# Reshaping a nanobody against a ubiquitin-like protein

The target is a ubiquitin-like domain-containing protein from Chloroflexota.

Target sequence: MTVKLVYRGKEYDVQEGMTVRDAIKKVGLQPETILAVHGGKLLTDDTILKSDMKTIKLVAVISGGSPLPCSRSLRTGEGWGEGVQ

Starting nanobody, numbered sequentially along the chain: EVQLLESGGGEVQPGGSLRLSCAASGFVGENDWDSWYRQAPGKQREWVSVIYSDGDTDYAESVKGRFTISRDNAKNTLYLQMSSLRAEDTAVYYCARFVFVTEDGAIISWGQGTLVTVKP

Co-folded model of the target and the binder:
């Protein structure tokens, strides 16, 4: 069963059971640049797609960086967000 | 341009309470959402809570029943009331404002972070 992703007026079908992050990757987008919205509410990137969602809207993050988990503090150069965005 | 500044972090014992504030230098728009995220040492930043433009709220499962997000539009200030704090809540807490500039595009403003340490 599928879920429809809508990005900038284009529609993409993906299978249920994958994460939002994986679905964004599957349609050729980078999760770091996308907000997923369902029913007017934020979906986190680890949310599992369910067919009863039907449609998920993808919103481009134009500036300010992704709300996705940032990369790890690097052991050698530990700093917030370094090398992630 | 929106600037966000968190305050209220500090050390607290397990089971304790703490209230974080996030002062914003802009107007809360009709479509803007405000959120809290946190990042513990050695971990990825994780979502904590969101308050939507209509005042509805949502929470990560790990904090439901212990944390409350709220917003004072007159003071342009976002709050996170934390109670029943546990060691795993130790993190730098960030507020964020999501500004939807079009139906297909958003700008996210981040605060600098405030440290919460839960010590035994």
């Amino acid at each position: 069963m599928t879920v429809k992703l809508v990005y900038r007026g284009k529609e993409y079908d993906v299978q249920e059971g994958m994460t939002v992050r994986d679905a964004i990757k599957k349609v050729g987008l980078q999760p770091e640049t996308i907000l997923a919205v369902h029913g007017g509410k934020l979906l986190t990137d680890d949310t599992i797609l369910k067919s009863d969602m039907k449609t998920i809207k993808l919103v481009a993050v134009i500036s300010g960086g992704s709300p996705l988990p940032c990369s790890r503090s690097l052991r050698t150069g530990e700093g917030w967000g370094e090398g992630v965005q | 341009e929106v600037q966000l500044l968190e305050s209220g972090g500090g050390e607290v014992q397990p089971g304790g309470s703490l209230r974080l504030s996030c002062a914003a230098s802009g107007f809360v728009g009709e479509n803007d959402w405000d959120s809290w995220y946190r990042q513990a040492p050695g971990k990825q930043r994780e979502w904590v809570s969101v308050i939507y433009s209509d005042g509805d709220t949502d929470y990560a499962e790990s904090v439901k029943g212990r944390f409350t997000i709220s917003r004072d539009n007159a003071k342009n200030t976002l709050y996170l009331q934390m109670s029943s704090l546990r060691a795993e809540d130790t993190a730098v807490y960030y507020c964020a404002r999501f500004v939807f500039v079009t139906e297909d595009g958003a700008i996210i403003s981040w605060g600098q972070g405030t440290l919460v340490t839960v010590k035994p």

All structures and binding outcomes here are computed, so experiments might show something different.

## Phe98 to Arg

Problem: Would we regret ordering the binder with Phe98 to Arg?

Solution: Probably; predicted binding gets far worse. This CDR3 ring rests on target Leu35 and Leu42, whereas arginine yields no reliable pose. A charge presumably suits that greasy patch poorly.

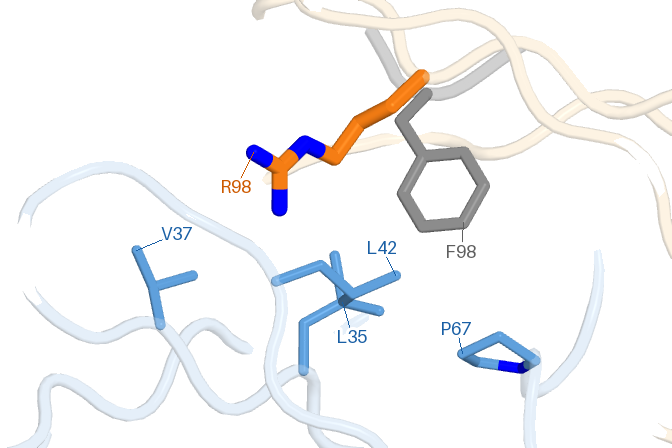
Phe98 to Arg on the earlier pose, with the old side chain gray, the new orange, and target residues including Leu35 and Leu42 blue. Dashes in these pictures mark polar contacts in a single prediction; the discussion ignores those that don't recur across predictions.

## Asp104 to Ile

Problem: What is the likely effect of Asp104 to Ile?

Solution: A predicted loss in binding. In CDR3, aspartate meets target Arg8, forms a salt bridge with Lys57 and hydrogen-bonds to Ala60 through the backbone. Isoleucine, in a shifted pose, only grazes target Arg8, Ala60 and Ile62.

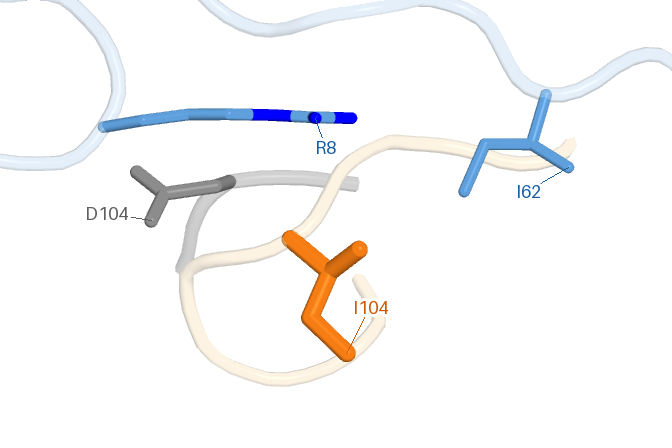
Asp104 to Ile on the new pose, beside target Arg8 and Ile62.

## Trp33 to Ser

Problem: Does binding rise after Trp33 to Ser?

Solution: No, it is predicted to fall sharply. This CDR1 tryptophan covers target Val37, Gly40, Lys41 and Leu42. Serine is probably too small to replace that surface, and the binder's placement becomes uncertain.

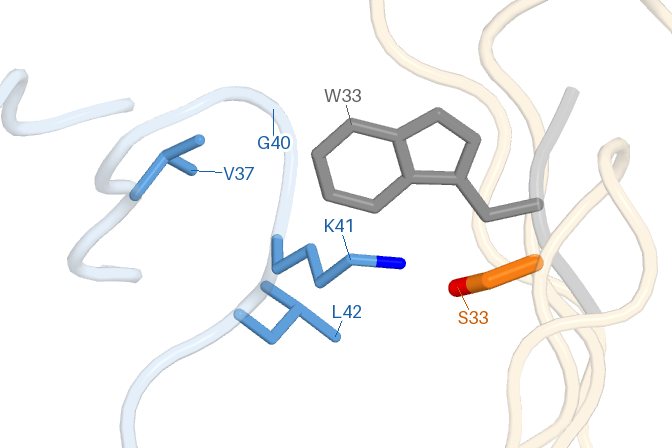
Trp33 to Ser, with target Val37, Gly40, Lys41 and Leu42.

## Asp56 to Gly and Ile108 to Leu

Problem: Is the variant with Asp56 to Gly and Ile108 to Leu predicted to bind more strongly?

Solution: No, it appears comparable. Gly56 in CDR2 gives up a salt bridge to target Lys41. Leu108 in CDR3 still touches target Val61, while its backbone bonding moves from Ser63 to Ile62 and Gly64. As the pose shifts, binder Trp33 reaches target Leu35, and binder Asp104 loses its salt bridge.

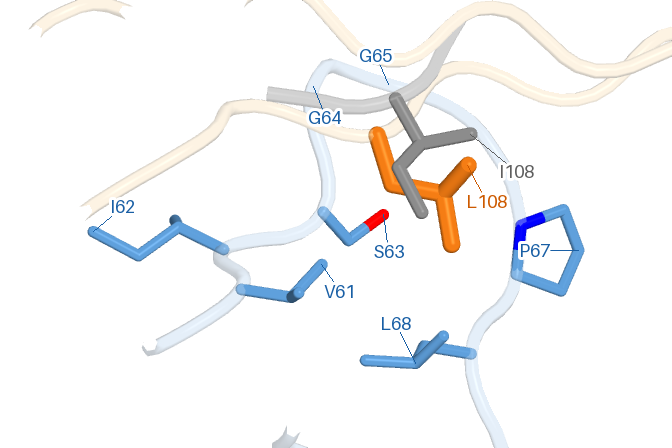
Ile108 to Leu, with target Val61 through Gly65.

## Asp56 to Glu and Glu103 to Arg

Problem: What should we expect from Asp56 to Glu with Glu103 to Arg, relative to the working design?

Solution: Greatly impaired predicted binding. Binder Asp56 pairs with target Lys41, and Glu103 in CDR3 makes a backbone hydrogen bond to target Lys57. The variant has no dependable pose. Arginine may repel Lys57, but neither replacement is tested alone.

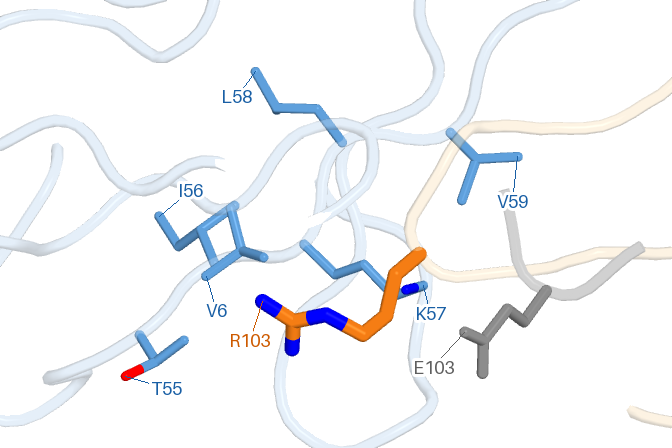
Glu103 to Arg on the earlier pose, near target Thr55 through Val59.

## Tyr52 to Gln and Ile108 to Gln

Problem: Would we regret ordering Tyr52 to Gln with Ile108 to Gln?

Solution: Probably; modelled binding gets much worse. Tyr52 in CDR2 lies against target Lys41 and hydrogen-bonds to the Leu42 backbone, while binder Ile108 covers target Val61. Flexible, polar glutamines leave the pose unresolved, and either could be responsible.

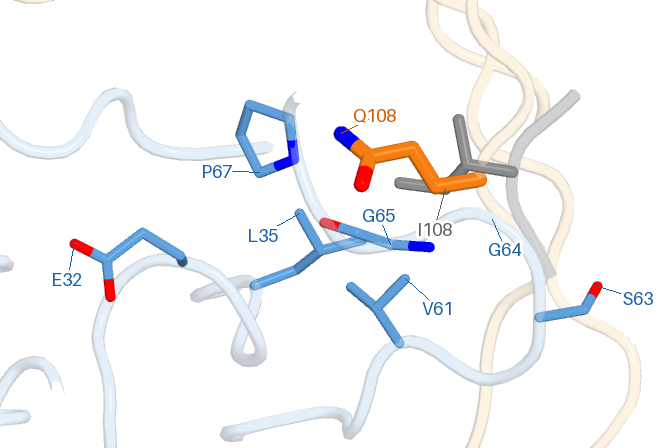
Ile108 to Gln, near target Leu35, Val61 and Ser63.

## Asp56 to Gly

Problem: What is the likely effect of Asp56 to Gly alone?

Solution: No real change in predicted binding. Glycine makes no lasting contact, so the salt bridge to target Lys41 seems dispensable, perhaps because water competes for those charges.

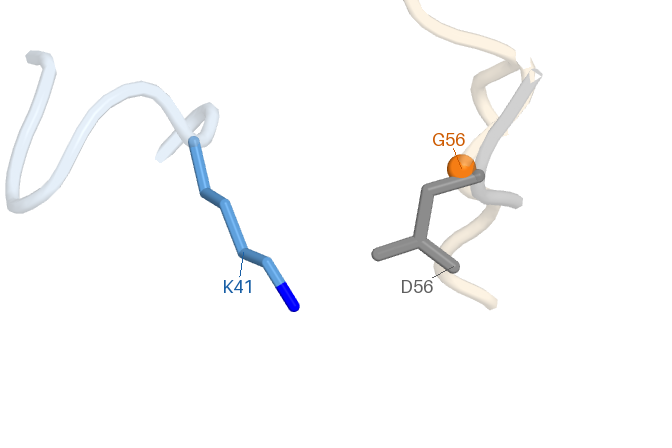
Asp56 to Gly, beside target Lys41.

## Tyr52 to Val

Problem: Does binding rise after Tyr52 to Val?

Solution: No, computed binding falls steeply, and no convincing pose remains. Valine probably cannot match the ring's reach along target Lys41, and it has no hydroxyl to offer the Leu42 backbone.

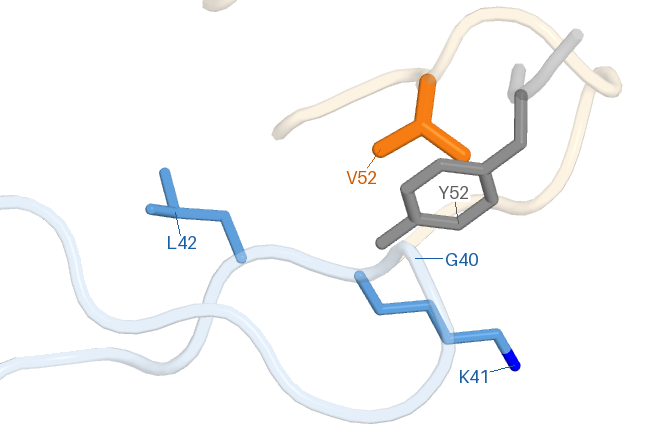
Tyr52 to Val, with target Gly40, Lys41 and Leu42.

## Phe100 to Trp and Ile107 to Ser

Problem: Is the variant with Phe100 to Trp and Ile107 to Ser predicted to bind more strongly?

Solution: No, it appears weaker. In CDR3, Phe100 sits on target Leu35 and Val59, while binder Ile107 just brushes target Ser63. The variant cannot be placed reliably. Tryptophan may crowd the patch, or serine may unsettle the loop; this step cannot distinguish them.

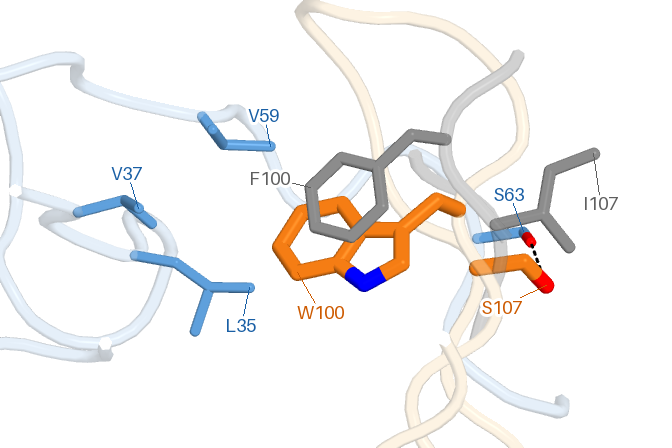
Phe100 to Trp and Ile107 to Ser, with target Leu35, Val37, Val59 and Ser63.

## Gly105 to Ala

Problem: How should Gly105 to Ala compare with the working design?

Solution: Predicted binding is comparable. At this CDR3 position, both residues merely skim target Val59, Ala60 and Ile62. The pose shifts, bringing binder Trp33 onto target Leu35 and bonding binder Ile108 to the target's Ile62 backbone, without evident benefit.

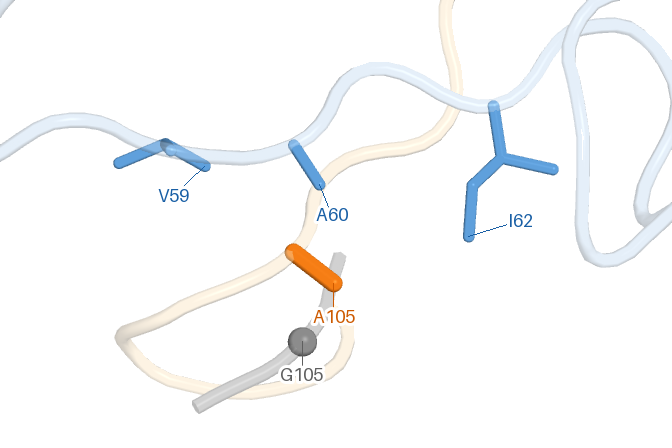
Gly105 to Ala, with target Val59, Ala60 and Ile62.

## Tyr52 to Ile

Problem: Would we regret ordering Tyr52 to Ile?

Solution: Probably; predicted binding is far poorer. Tyrosine's hold on target Lys41 and Leu42 gives way to an uncertain pose, suggesting that hydrophobic bulk alone is insufficient.

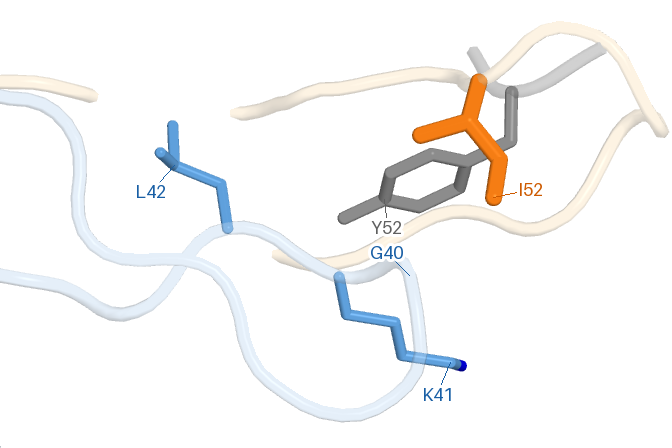
Tyr52 to Ile, with target Gly40, Lys41 and Leu42.

## Tyr52 to Arg and Gly105 to Ala

Problem: What is the likely effect of Tyr52 to Arg with Gly105 to Ala?

Solution: A large predicted loss, with no trustworthy pose. Since Ala105 alone is neutral, suspicion falls on arginine, which would put a positive charge where the ring meets target Lys41.

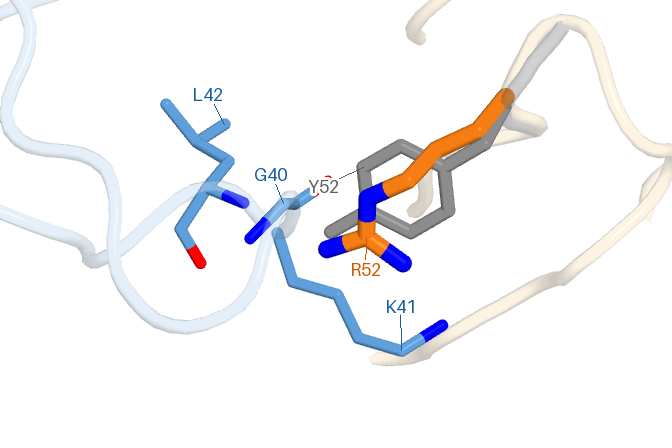
Tyr52 to Arg on the earlier pose, with target Gly40, Lys41 and Leu42.

## Asp104 to Leu

Problem: Does binding rise after Asp104 to Leu?

Solution: No, modelled binding falls. Leucine loses the links to target Lys57 and Ala60, only brushing Arg8 and Ala60. The pose moves, and binder Trp33 leaves target Gly40. As with isoleucine, a greasy side chain seems ill suited to these basic neighbors.

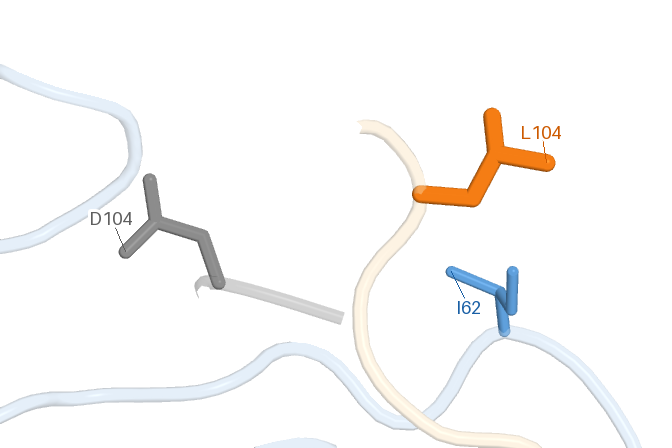
Asp104 to Leu on the new pose, near target Ile62.

## Gly105 to Val

Problem: Is the Gly105 to Val variant predicted to bind more strongly?

Solution: Yes, it appears stronger and replaces the starting nanobody as the working design. Valine nestles against target Ile62, which glycine hardly reaches. In the shifted pose, binder Trp33 gains target Leu35, binder Ile108 gains backbone bonds to target Ile62 and Gly64, and binder Glu103 loses its hydrogen bond. Alanine produces some of these changes without benefit, so valine's fuller hydrophobic contact plausibly matters.

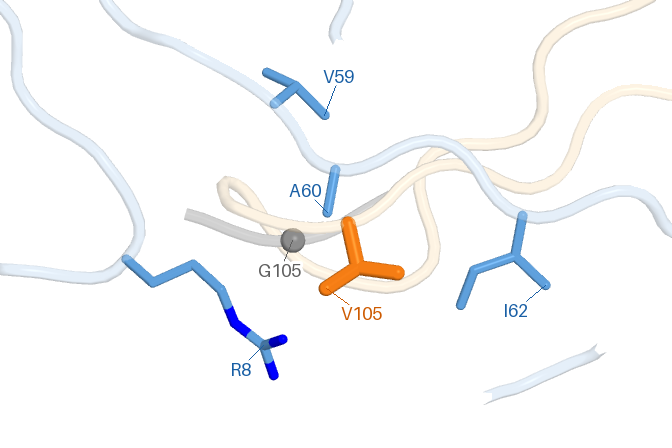
Gly105 to Val, with target Arg8, Val59, Ala60 and Ile62.

## Tyr52 to Arg and Glu103 to Gly

Problem: How should Tyr52 to Arg with Glu103 to Gly compare with the new working design?

Solution: Expected binding is severely impaired, and the pose is unresolved. This step removes the ring against target Lys41 and Leu42, and the glutamate now resting on target Lys57. Losing tyrosine could suffice, though glycine may contribute.

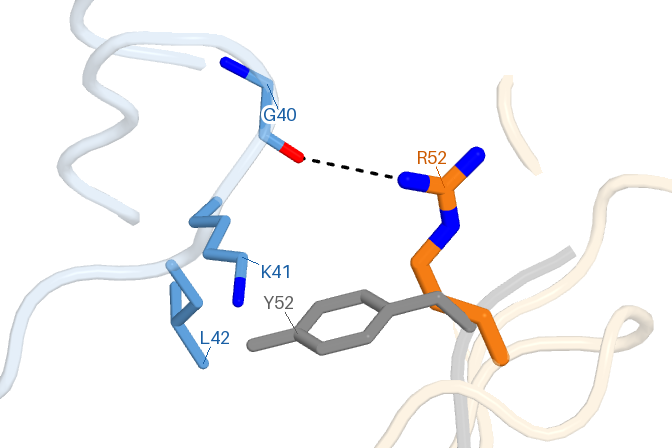
Tyr52 to Arg, with target Gly40, Lys41 and Leu42.

## Phe98 to Tyr and Ile108 to Leu

Problem: Would we regret ordering Phe98 to Tyr with Ile108 to Leu?

Solution: No, predicted binding improves, and both join Val105 in the working design. Tyrosine keeps an aromatic ring on target Leu35. Leucine retains the contact with target Val61 and the backbone bonds to Ile62 and Gly64. The pose shifts, and binder framework residue Trp110 leaves target Leu68. These contacts do not explain the gain, and neither replacement can claim it alone.

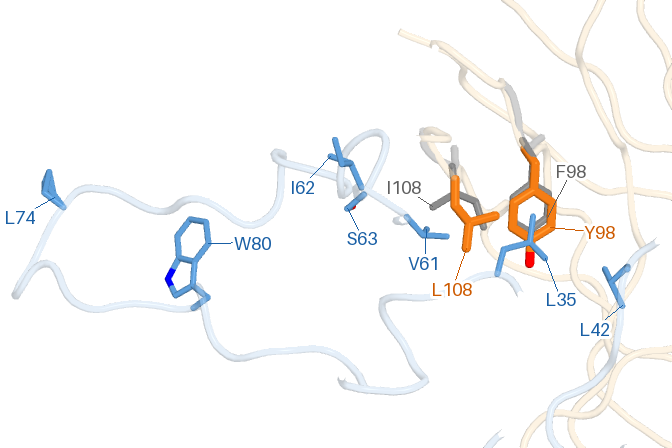
Phe98 to Tyr and Ile108 to Leu, near target Leu35, Leu42, Val61 and Ile62.

## Tyr52 to Asp and Glu103 to Tyr

Problem: What is the likely effect of Tyr52 to Asp with Glu103 to Tyr?

Solution: A large loss in computed binding. The original residues lean on target Lys41 and Lys57, respectively, while the variant finds no clear pose. Any attraction between aspartate and lysine apparently cannot compensate, although the two replacements' effects are inseparable here.

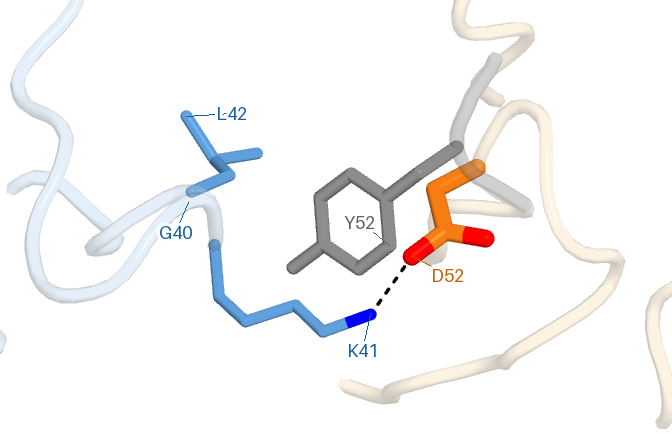
Tyr52 to Asp, with target Gly40, Lys41 and Leu42.

## Glu30 to Asp

Problem: Does binding rise after Glu30 to Asp?

Solution: No, predicted binding stays flat, and the working design keeps Glu30. Neither acid at this CDR1 position makes a consistent target contact.

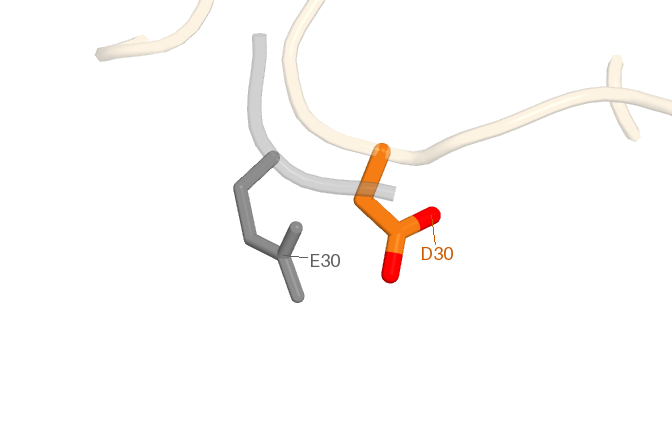
Glu30 to Asp on the new pose, with no target residue close enough to draw.

## What this target wants from a binder

The best design carries Phe98 to Tyr, Gly105 to Val and Ile108 to Leu. Its interface is confidently modelled, and it is predicted to bind far better than the start.

Final sequence: EVQLLESGGGEVQPGGSLRLSCAASGFVGENDWDSWYRQAPGKQREWVSVIYSDGDTDYAESVKGRFTISRDNAKNTLYLQMSSLRAEDTAVYYCARYVFVTEDVAILSWGQGTLVTVKP

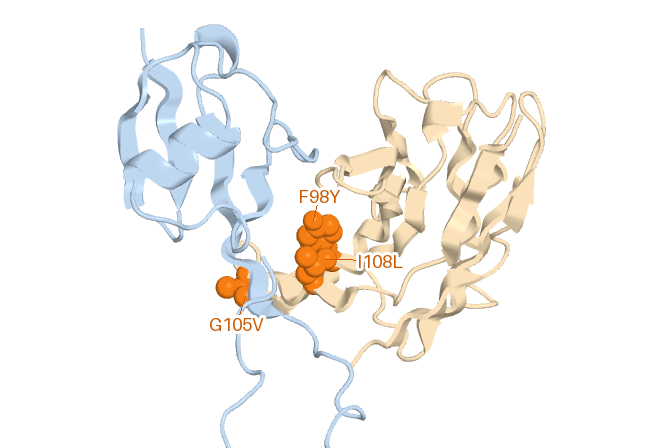
The final complex, with the target pale blue, the binder pale orange and the changed side chains as orange spheres.

The predictions favor aromatic binder residues over the target's Leu35 to Leu42 region: tryptophan at 33, tyrosine at 52, and rings at 98 and 100. Along the target's Lys57 to Gly64 stretch, they favor aspartate at binder position 104, valine at 105 against target Ile62, and an aliphatic side chain at 108 against target Val61, best seen as Leu108 together with Tyr98. Backbone hydrogen bonds from binder positions 104, 106 and 108 align CDR3 with that strand.

Binder Asp56 tolerates glycine, and Glu30 tolerates aspartate. The predictions argue against replacing the binder's Tyr52, shrinking Trp33 to serine, putting arginine at 98, or trading Asp104 for a hydrophobic side chain.